# A nanobody against an acidic, helical face of an Hpt protein

A protein surface that mixes carboxylates with hydrocarbon asks two things of a binder: cover the nonpolar side chains, and give the neighboring charges partners to replace the water they lose. The target here, an Hpt domain-containing protein from Desulfobulbaceae, presents such a surface. Its helices supply L47, L52, L55 and Y94, with the acidic E99 nearby, while its loops add E50, E90 and D93.

Target sequence: MTDVEYKRSIRDHLLRAYMLSDEKIAIFLPRFLTTLKTHLDNLQQPLQTENLEELSKAAHTLKGALLNLGLKELADIAYHIELQSRAGDETTDYSALFERLCREINSFAGADTKQETDKLSQ

Starting nanobody: QVQLQESGGGLVQAGDSLRLSCAASGRTFIISAMGWFRQAPGKEREFVAASRRKTYYADSVKGRFTISRNNAKNTVYLQMNSLKPEDTAVYYCVARKFGRNPNVELEDAWDYWGQGTQVTVSS

Here is the predicted structure of the unmutated complex.
Amino acid sequence: MTDVEYKRSIRDHLLRAYMLSDEKIAIFLPRFLTTLKTHLDNLQQPLQTENLEELSKAAHTLKGALLNLGLKELADIAYHIELQSRAGDETTDYSALFERLCREINSFAGADTKQETDKLSQ
Amino acid sequence: QVQLQESGGGLVQAGDSLRLSCAASGRTFIISAMGWFRQAPGKEREFVAASRRKTYYADSVKGRFTISRNNAKNTVYLQMNSLKPEDTAVYYCVARKFGRNPNVELEDAWDYWGQGTQVTVSS
Repeated sequence: MTDVEYKRSIRDHLLRAYMLSDEKIAIFLPRFLTTLKTHLDNLQQPLQTENLEELSKAAHTLKGALLNLGLKELADIAYHIELQSRAGDETTDYSALFERLCREINSFAGADTKQETDKLSQ
Repeated sequence: QVQLQESGGGLVQAGDSLRLSCAASGRTFIISAMGWFRQAPGKEREFVAASRRKTYYADSVKGRFTISRNNAKNTVYLQMNSLKPEDTAVYYCVARKFGRNPNVELEDAWDYWGQGTQVTVSS
């Protein structure tokens, strides 16, 4: 899905689900996208420490934020992370699922803001 | 893609100490654990130590070796004290991303392997 298609889908959802006018959407959407990126980034530390409990909590929060923007297919990826980590699954490729979410979300929420890939020196 | 570079190997006498270092480069943000294996001449590779959720040690090195990790530098260290001739081996740095075999003592738990550094302990 392209940047334009994502943003149109979000805009349509906010209008239908929350009755937000185009004017209010334009004002609030950057804030919603910033919050979404924060929730995405919060998966990184649990992944780097292999902390299943914290990964499930972070994935749950990200899923909710994605659903609030009508992004059901992305929310399903976050939900998969949440369920597998809650079940204690040690072998799910959580890093690949996270990288998929990064690619998709950054395509519409962070094209100009520099992705974490620019932070190779930690 | 992650690259691992070991350093600090060498020739020492029994009872001496050495500190090995391993720096990770590339896509280091996916690394969730680092560790060490070794291979003595004519033997199979064996687990030495890992830093995952906690630290793990092979029985043969407990109390003598200490693993530590600097996440900001993507570097793992192995402090080797009270070295014995039996510790003579090529030491390999290893790293993994999350979602692998949870038994860190198994080679298939690890995605990335360094080229190795020689440690030789003379009598």

All structures and outcomes here are computational predictions, presumably sensible estimates but not measured results. Residues are numbered sequentially along each chain, without an antibody numbering scheme. Both chains have an F98, which means the binder's unless marked otherwise.

In the starting model, the binder's R52, R53 and R96 form salt bridges with the target's E50, E90 or both, and its F98 lies against the leucines and Y94. In CDR1, R27 and I30 meet the target's E99, and S32 hydrogen-bonds to E50. Each trial makes one change to the binder and is compared with the best design so far.

## CDR3 at the leucine patch and the E90 loop

Trial 1, G99N in CDR3, ranks worse than the starting design. The glycine only grazes the target's E90, T91 and T92, and with asparagine the model finds no reliable placement for the binder. With so little contact to lose, the cause may be a shortage of room or a backbone shape that favors glycine.

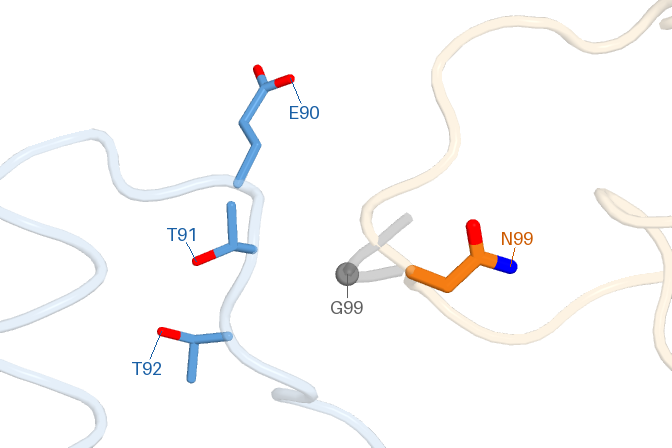
G99N beside the target's E90, T91 and T92, with the old side chain in gray, the new one in orange and target residues in blue. These views use one predicted model apiece and draw its polar contacts as dashes; the text goes by what most predictions agree on, which may be fewer bonds.

Trial 2 makes the change F98M, which is predicted to destabilize the complex. Phenylalanine rests on the target's L47, E50, L52, L55 and Y94, whereas the methionine variant has no dependable pose. Methionine is also nonpolar, but its flexible chain is probably a poor stand-in for a broad, rigid ring.

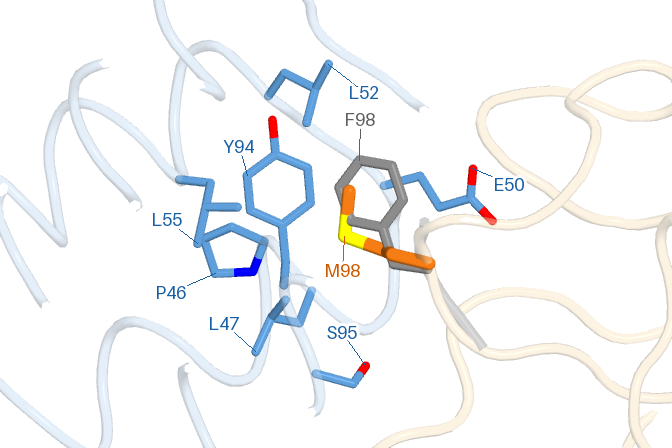
F98M among the target's P46, L47, E50, L52, L55, Y94 and S95.

F98L, in trial 3, is far inferior by the score. The ring's contacts with the leucines and Y94 give way to an uncertain docking. Leucine is shorter and branched, so the result suggests that reach and shape matter here as well as hydrophobicity.

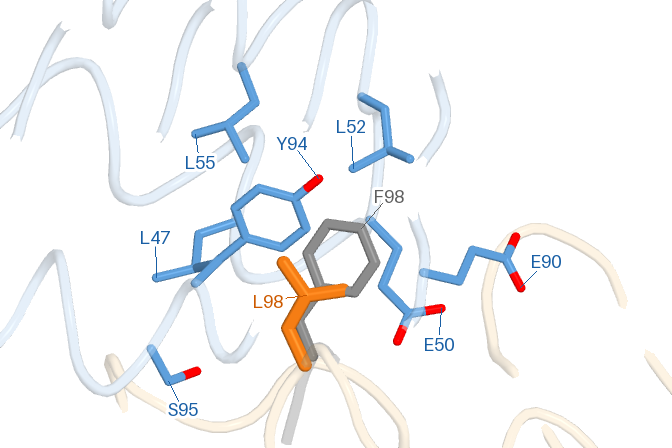
F98L with the target's L47, E50, L52, L55, E90, Y94 and S95.

In trial 4, F98N is predicted to be very damaging, and again the binder cannot be placed with confidence. A small polar amide would cover little of the patch that phenylalanine occupies, and leucine side chains offer it no hydrogen bonds.

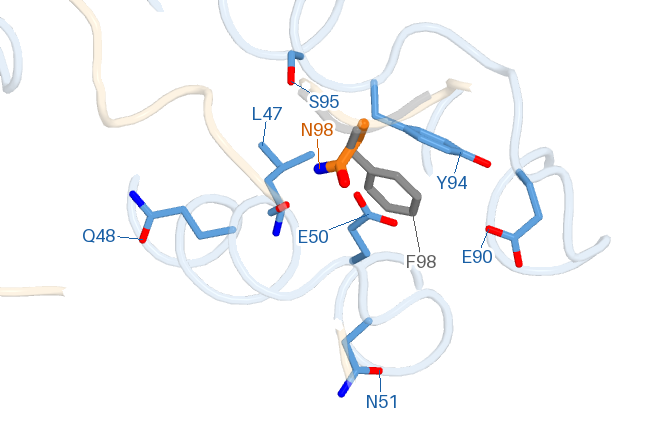
F98N laid onto the earlier design's pose, near the target's L47, Q48, E50, N51, E90, Y94 and S95.

Trial 5 tests F98Y, which ranks far worse. The ring remains, yet the model no longer settles on a binding mode. Since tyrosine adds only a hydroxyl, the patch plausibly lacks either space or a polar partner for that group.

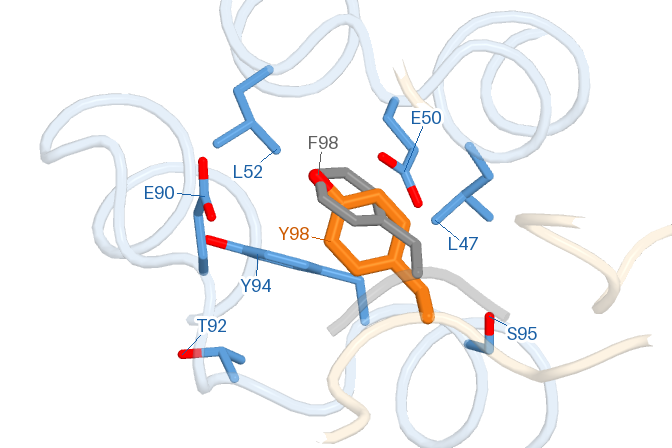
F98Y with the target's L47, E50, L52, E90, T92, Y94 and S95.

## The carboxylates facing CDR2 and CDR3

R53H, the CDR2 change in trial 6, is inferior by the score. Arginine lies along the target's E50, hydrogen-bonds to its backbone and forms a salt bridge with E90. Histidine yields no trustworthy pose. Being shorter and mostly uncharged at neutral pH, it is unlikely to serve both residues.

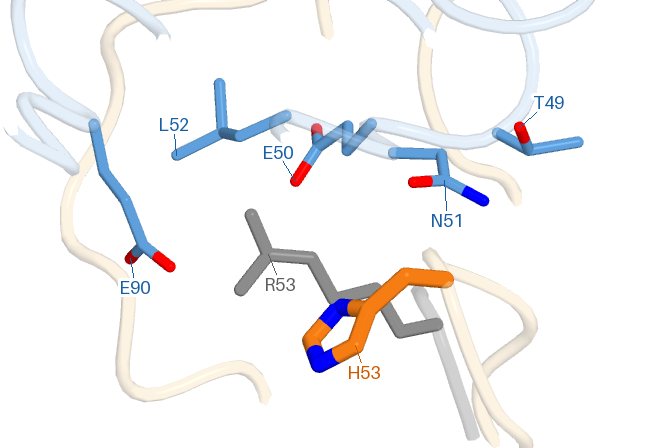
R53H near the target's T49, E50, N51, L52 and E90.

Trial 7 introduces G99E in CDR3 and is predicted to destabilize the complex severely. The glycine's light touch on target residues 90 to 92 is replaced by an unresolved pose. A carboxylate near the target's E90 and D93 could be repelled, although charge cannot account for the earlier loss with neutral asparagine.

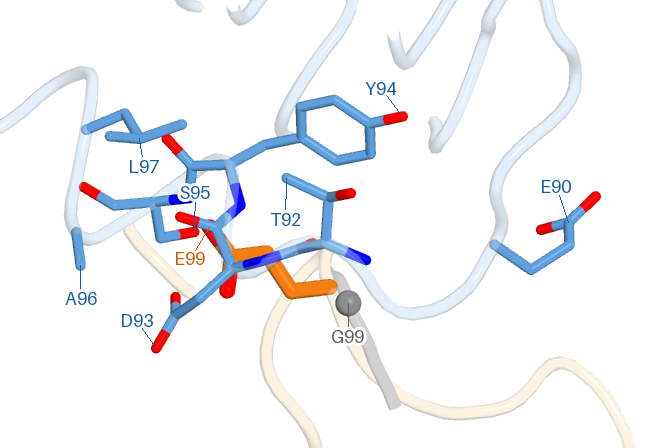
G99E laid onto the earlier design's pose, beside the target's E90, T92, D93, Y94, S95, A96 and L97.

With G99A in trial 8, the design ranks far worse. A single methyl group next to the same target loop is enough to leave the docking uncertain. This points toward a need for glycine itself, perhaps for backbone angles that set up the neighboring F98.

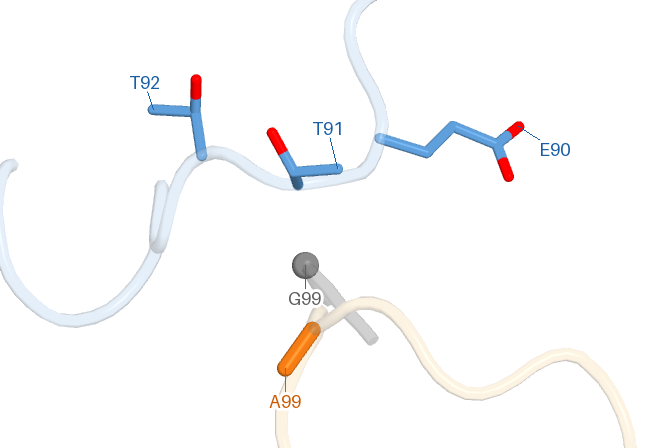
G99A beside the target's E90, T91 and T92.

Trial 9, R53K, is predicted to be tolerated, ranking about level with the starting design. Lysine reproduces the packing on the target's E50, the hydrogen bond to its backbone and the salt bridge with E90. Set against histidine, this suggests that a long, positive side chain is what counts. With no gain, arginine stays.

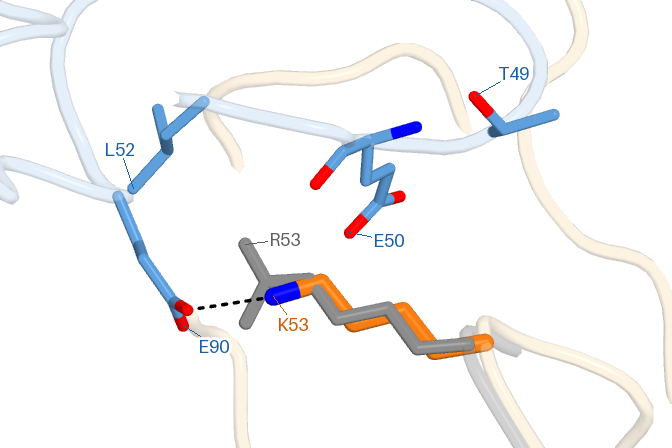
R53K near the target's T49, E50, L52 and E90.

R96K in CDR3, trial 10, leaves the ranking essentially unchanged. Arginine's salt bridge with the target's E50 disappears, and lysine makes no lasting contact. Elsewhere, the binder's R53 trades its hydrogen bond to the E50 backbone for a salt bridge with that residue, and K97 pairs with the target's E99. The binder's F98 loses L55 but gains a backbone hydrogen bond with S95. These shifts may offset one another, and the change is not kept.

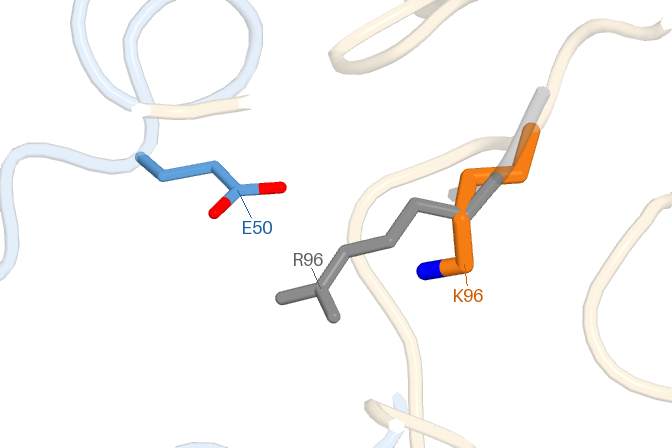
R96K and the target's E50.

## CDR1 and the surroundings of CDR3

In trial 11, F29L in CDR1 ranks better and becomes the best design so far. Phenylalanine brushes the target's Q44, Q48 and E99, while leucine brushes only E99. No new contact explains the gain, though a smaller side chain may sit more easily at this polar edge.

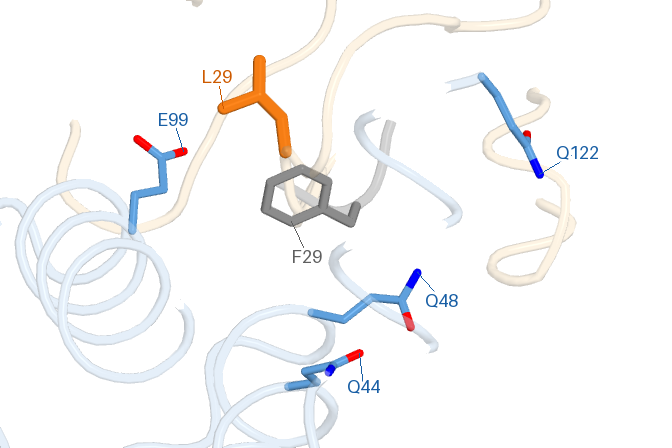
F29L near the target's Q44, Q48, E99 and Q122.

Trial 12 adds G99D to the F29L design and is predicted to be highly damaging. Glycine here skims the target's E90, T91, T92 and D93, and aspartate leaves no credible pose. Repulsion may contribute, but the explanation that also covers asparagine, glutamate and alanine is that the loop accommodates a side chain poorly at this position.

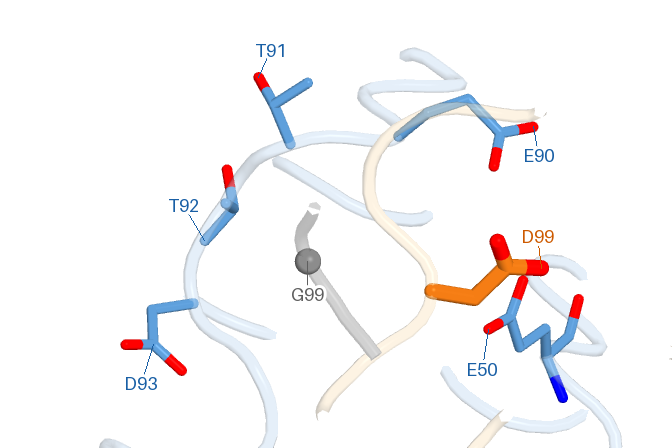
G99D laid onto the earlier design's pose, beside the target's E50, E90, T91, T92 and D93.

L106E in CDR3, trial 13, is predicted to stabilize the complex and is carried forward with F29L. Neither leucine nor glutamate holds a steady contact with the target. However, the binder's F98 gains a backbone-to-backbone hydrogen bond with the target's S95, and its R100 now rests against D93. The effect therefore seems indirect, possibly through the way CDR3 is held.

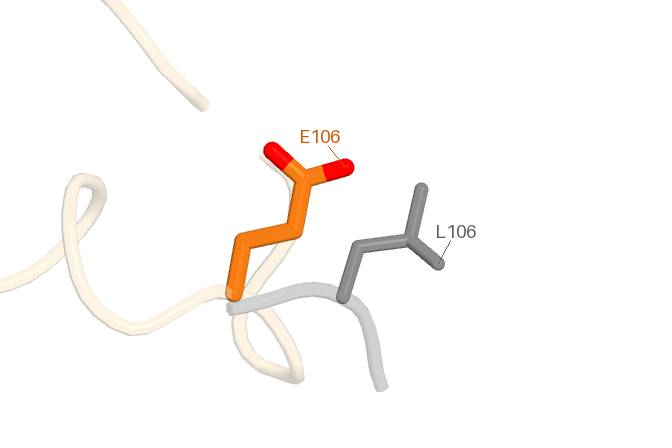
L106E, with no target residue close enough to be drawn.

Trial 14 makes the CDR3 change R100K, which scores about the same as the best design so far. Lysine lies against the target's D93 just as arginine does, and either offers a long, positive side chain beside a carboxylate. Arginine is retained.

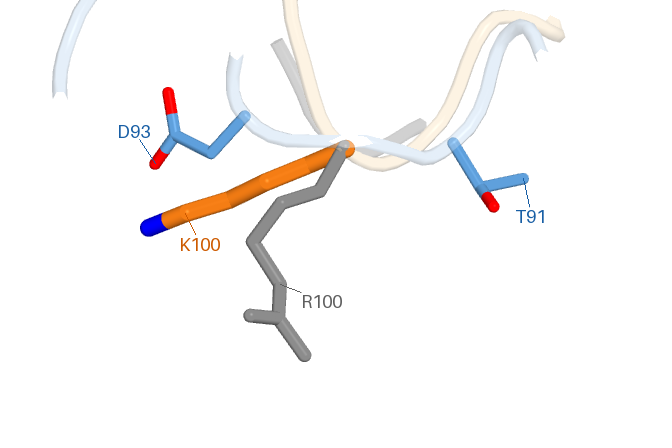
R100K near the target's T91 and D93.

## The helical surfaces around L47

The CDR1 change in trial 15, I30L, is predicted to be advantageous and joins F29L and L106E. In the best design going into this trial, isoleucine contacts the target's Q44, L47, Q48 and F98. Leucine keeps the target's L47 and F98 and exchanges the glutamines for E99 and L120. The binder's L29 now packs against Q44 and forms a backbone hydrogen bond to Q48. Moving the branch point one carbon outward appears to let position 30 reach more nonpolar surface while its neighbor takes over the glutamines.

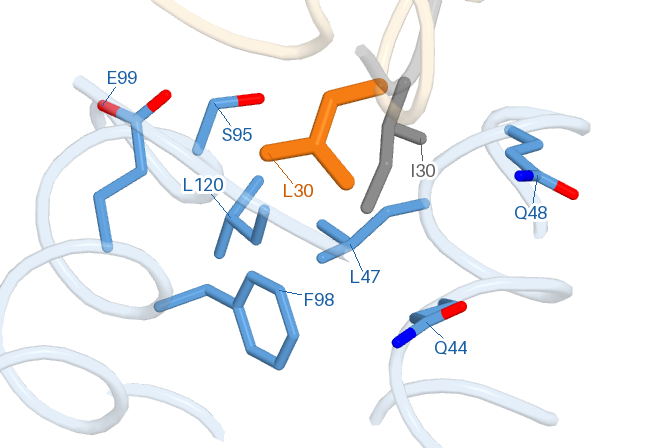
I30L among the target's Q44, L47, Q48, S95, F98, E99 and L120.

Trial 16 applies F98L to this design, and the result is inferior by the score. Leucine still touches the target's E50, L52 and Y94, but loses L47, L55 and the hydrogen bonds with S95. The binder's R100 also loses its backbone hydrogen bond with T91 and its packing on D93. The penalty is smaller than in trial 3, and the lost contacts suggest that the ring both spans the patch and seats the adjoining loop. Phenylalanine stays.

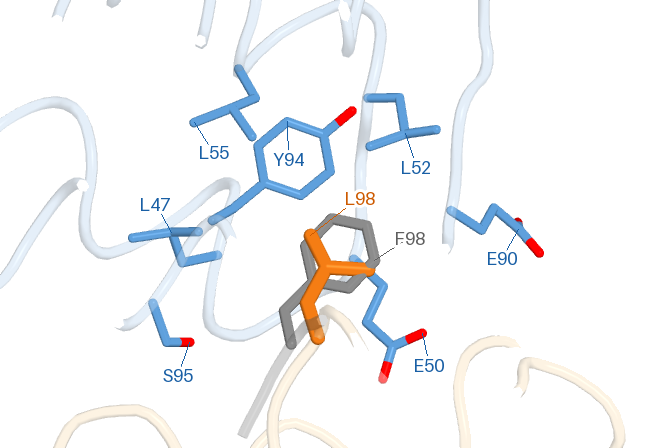
F98L in the design carrying I30L, with the target's L47, E50, L52, L55, E90, Y94 and S95.

## The assembled interface

The best design overall carries F29L, I30L and L106E. It ranks far better than the start, and its interface is predicted with confidence.

Final nanobody: QVQLQESGGGLVQAGDSLRLSCAASGRTLLISAMGWFRQAPGKEREFVAASRRKTYYADSVKGRFTISRNNAKNTVYLQMNSLKPEDTAVYYCVARKFGRNPNVEEEDAWDYWGQGTQVTVSS

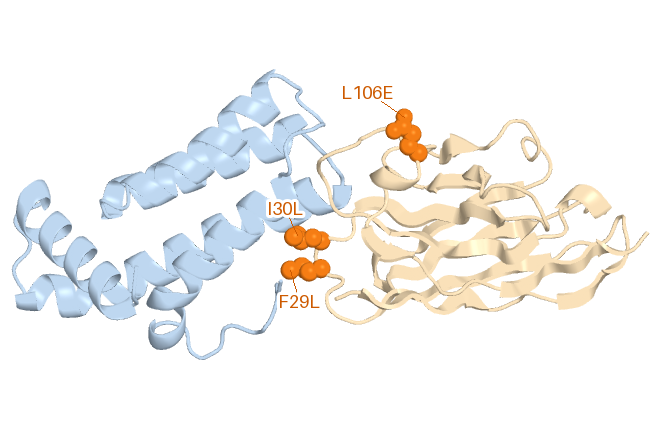
The whole final complex, with the target in pale blue, the binder in pale orange and the side chains that differ from the start as orange spheres.

## What this target wants from a binder

The predictions favor phenylalanine at binder position 98, covering the target's L47, L52, L55 and Y94 while its backbone hydrogen-bonds with S95, followed by glycine at 99.

Around this core, they favor positive side chains facing the carboxylates. In the final model, the binder's R52, R53 and R96 pair with E50, E90 or both, K97 pairs with E99, and R100 with D93. S32 adds a hydrogen bond to E50, and P102 rests on E90. Lysine is predicted to be tolerated at 53, 96 and 100, each tested singly, without improving on arginine.

In CDR1, the models prefer leucine at 29, beside the target's Q44 and Q48, and at 30, against the target's L47, F98 and L120. They also prefer glutamate to leucine at 106, away from direct contact.

The changes to avoid, on these predictions, are histidine at 53, a side chain at 99 even as small as alanine's, and methionine, leucine, asparagine or tyrosine in place of the binder's F98.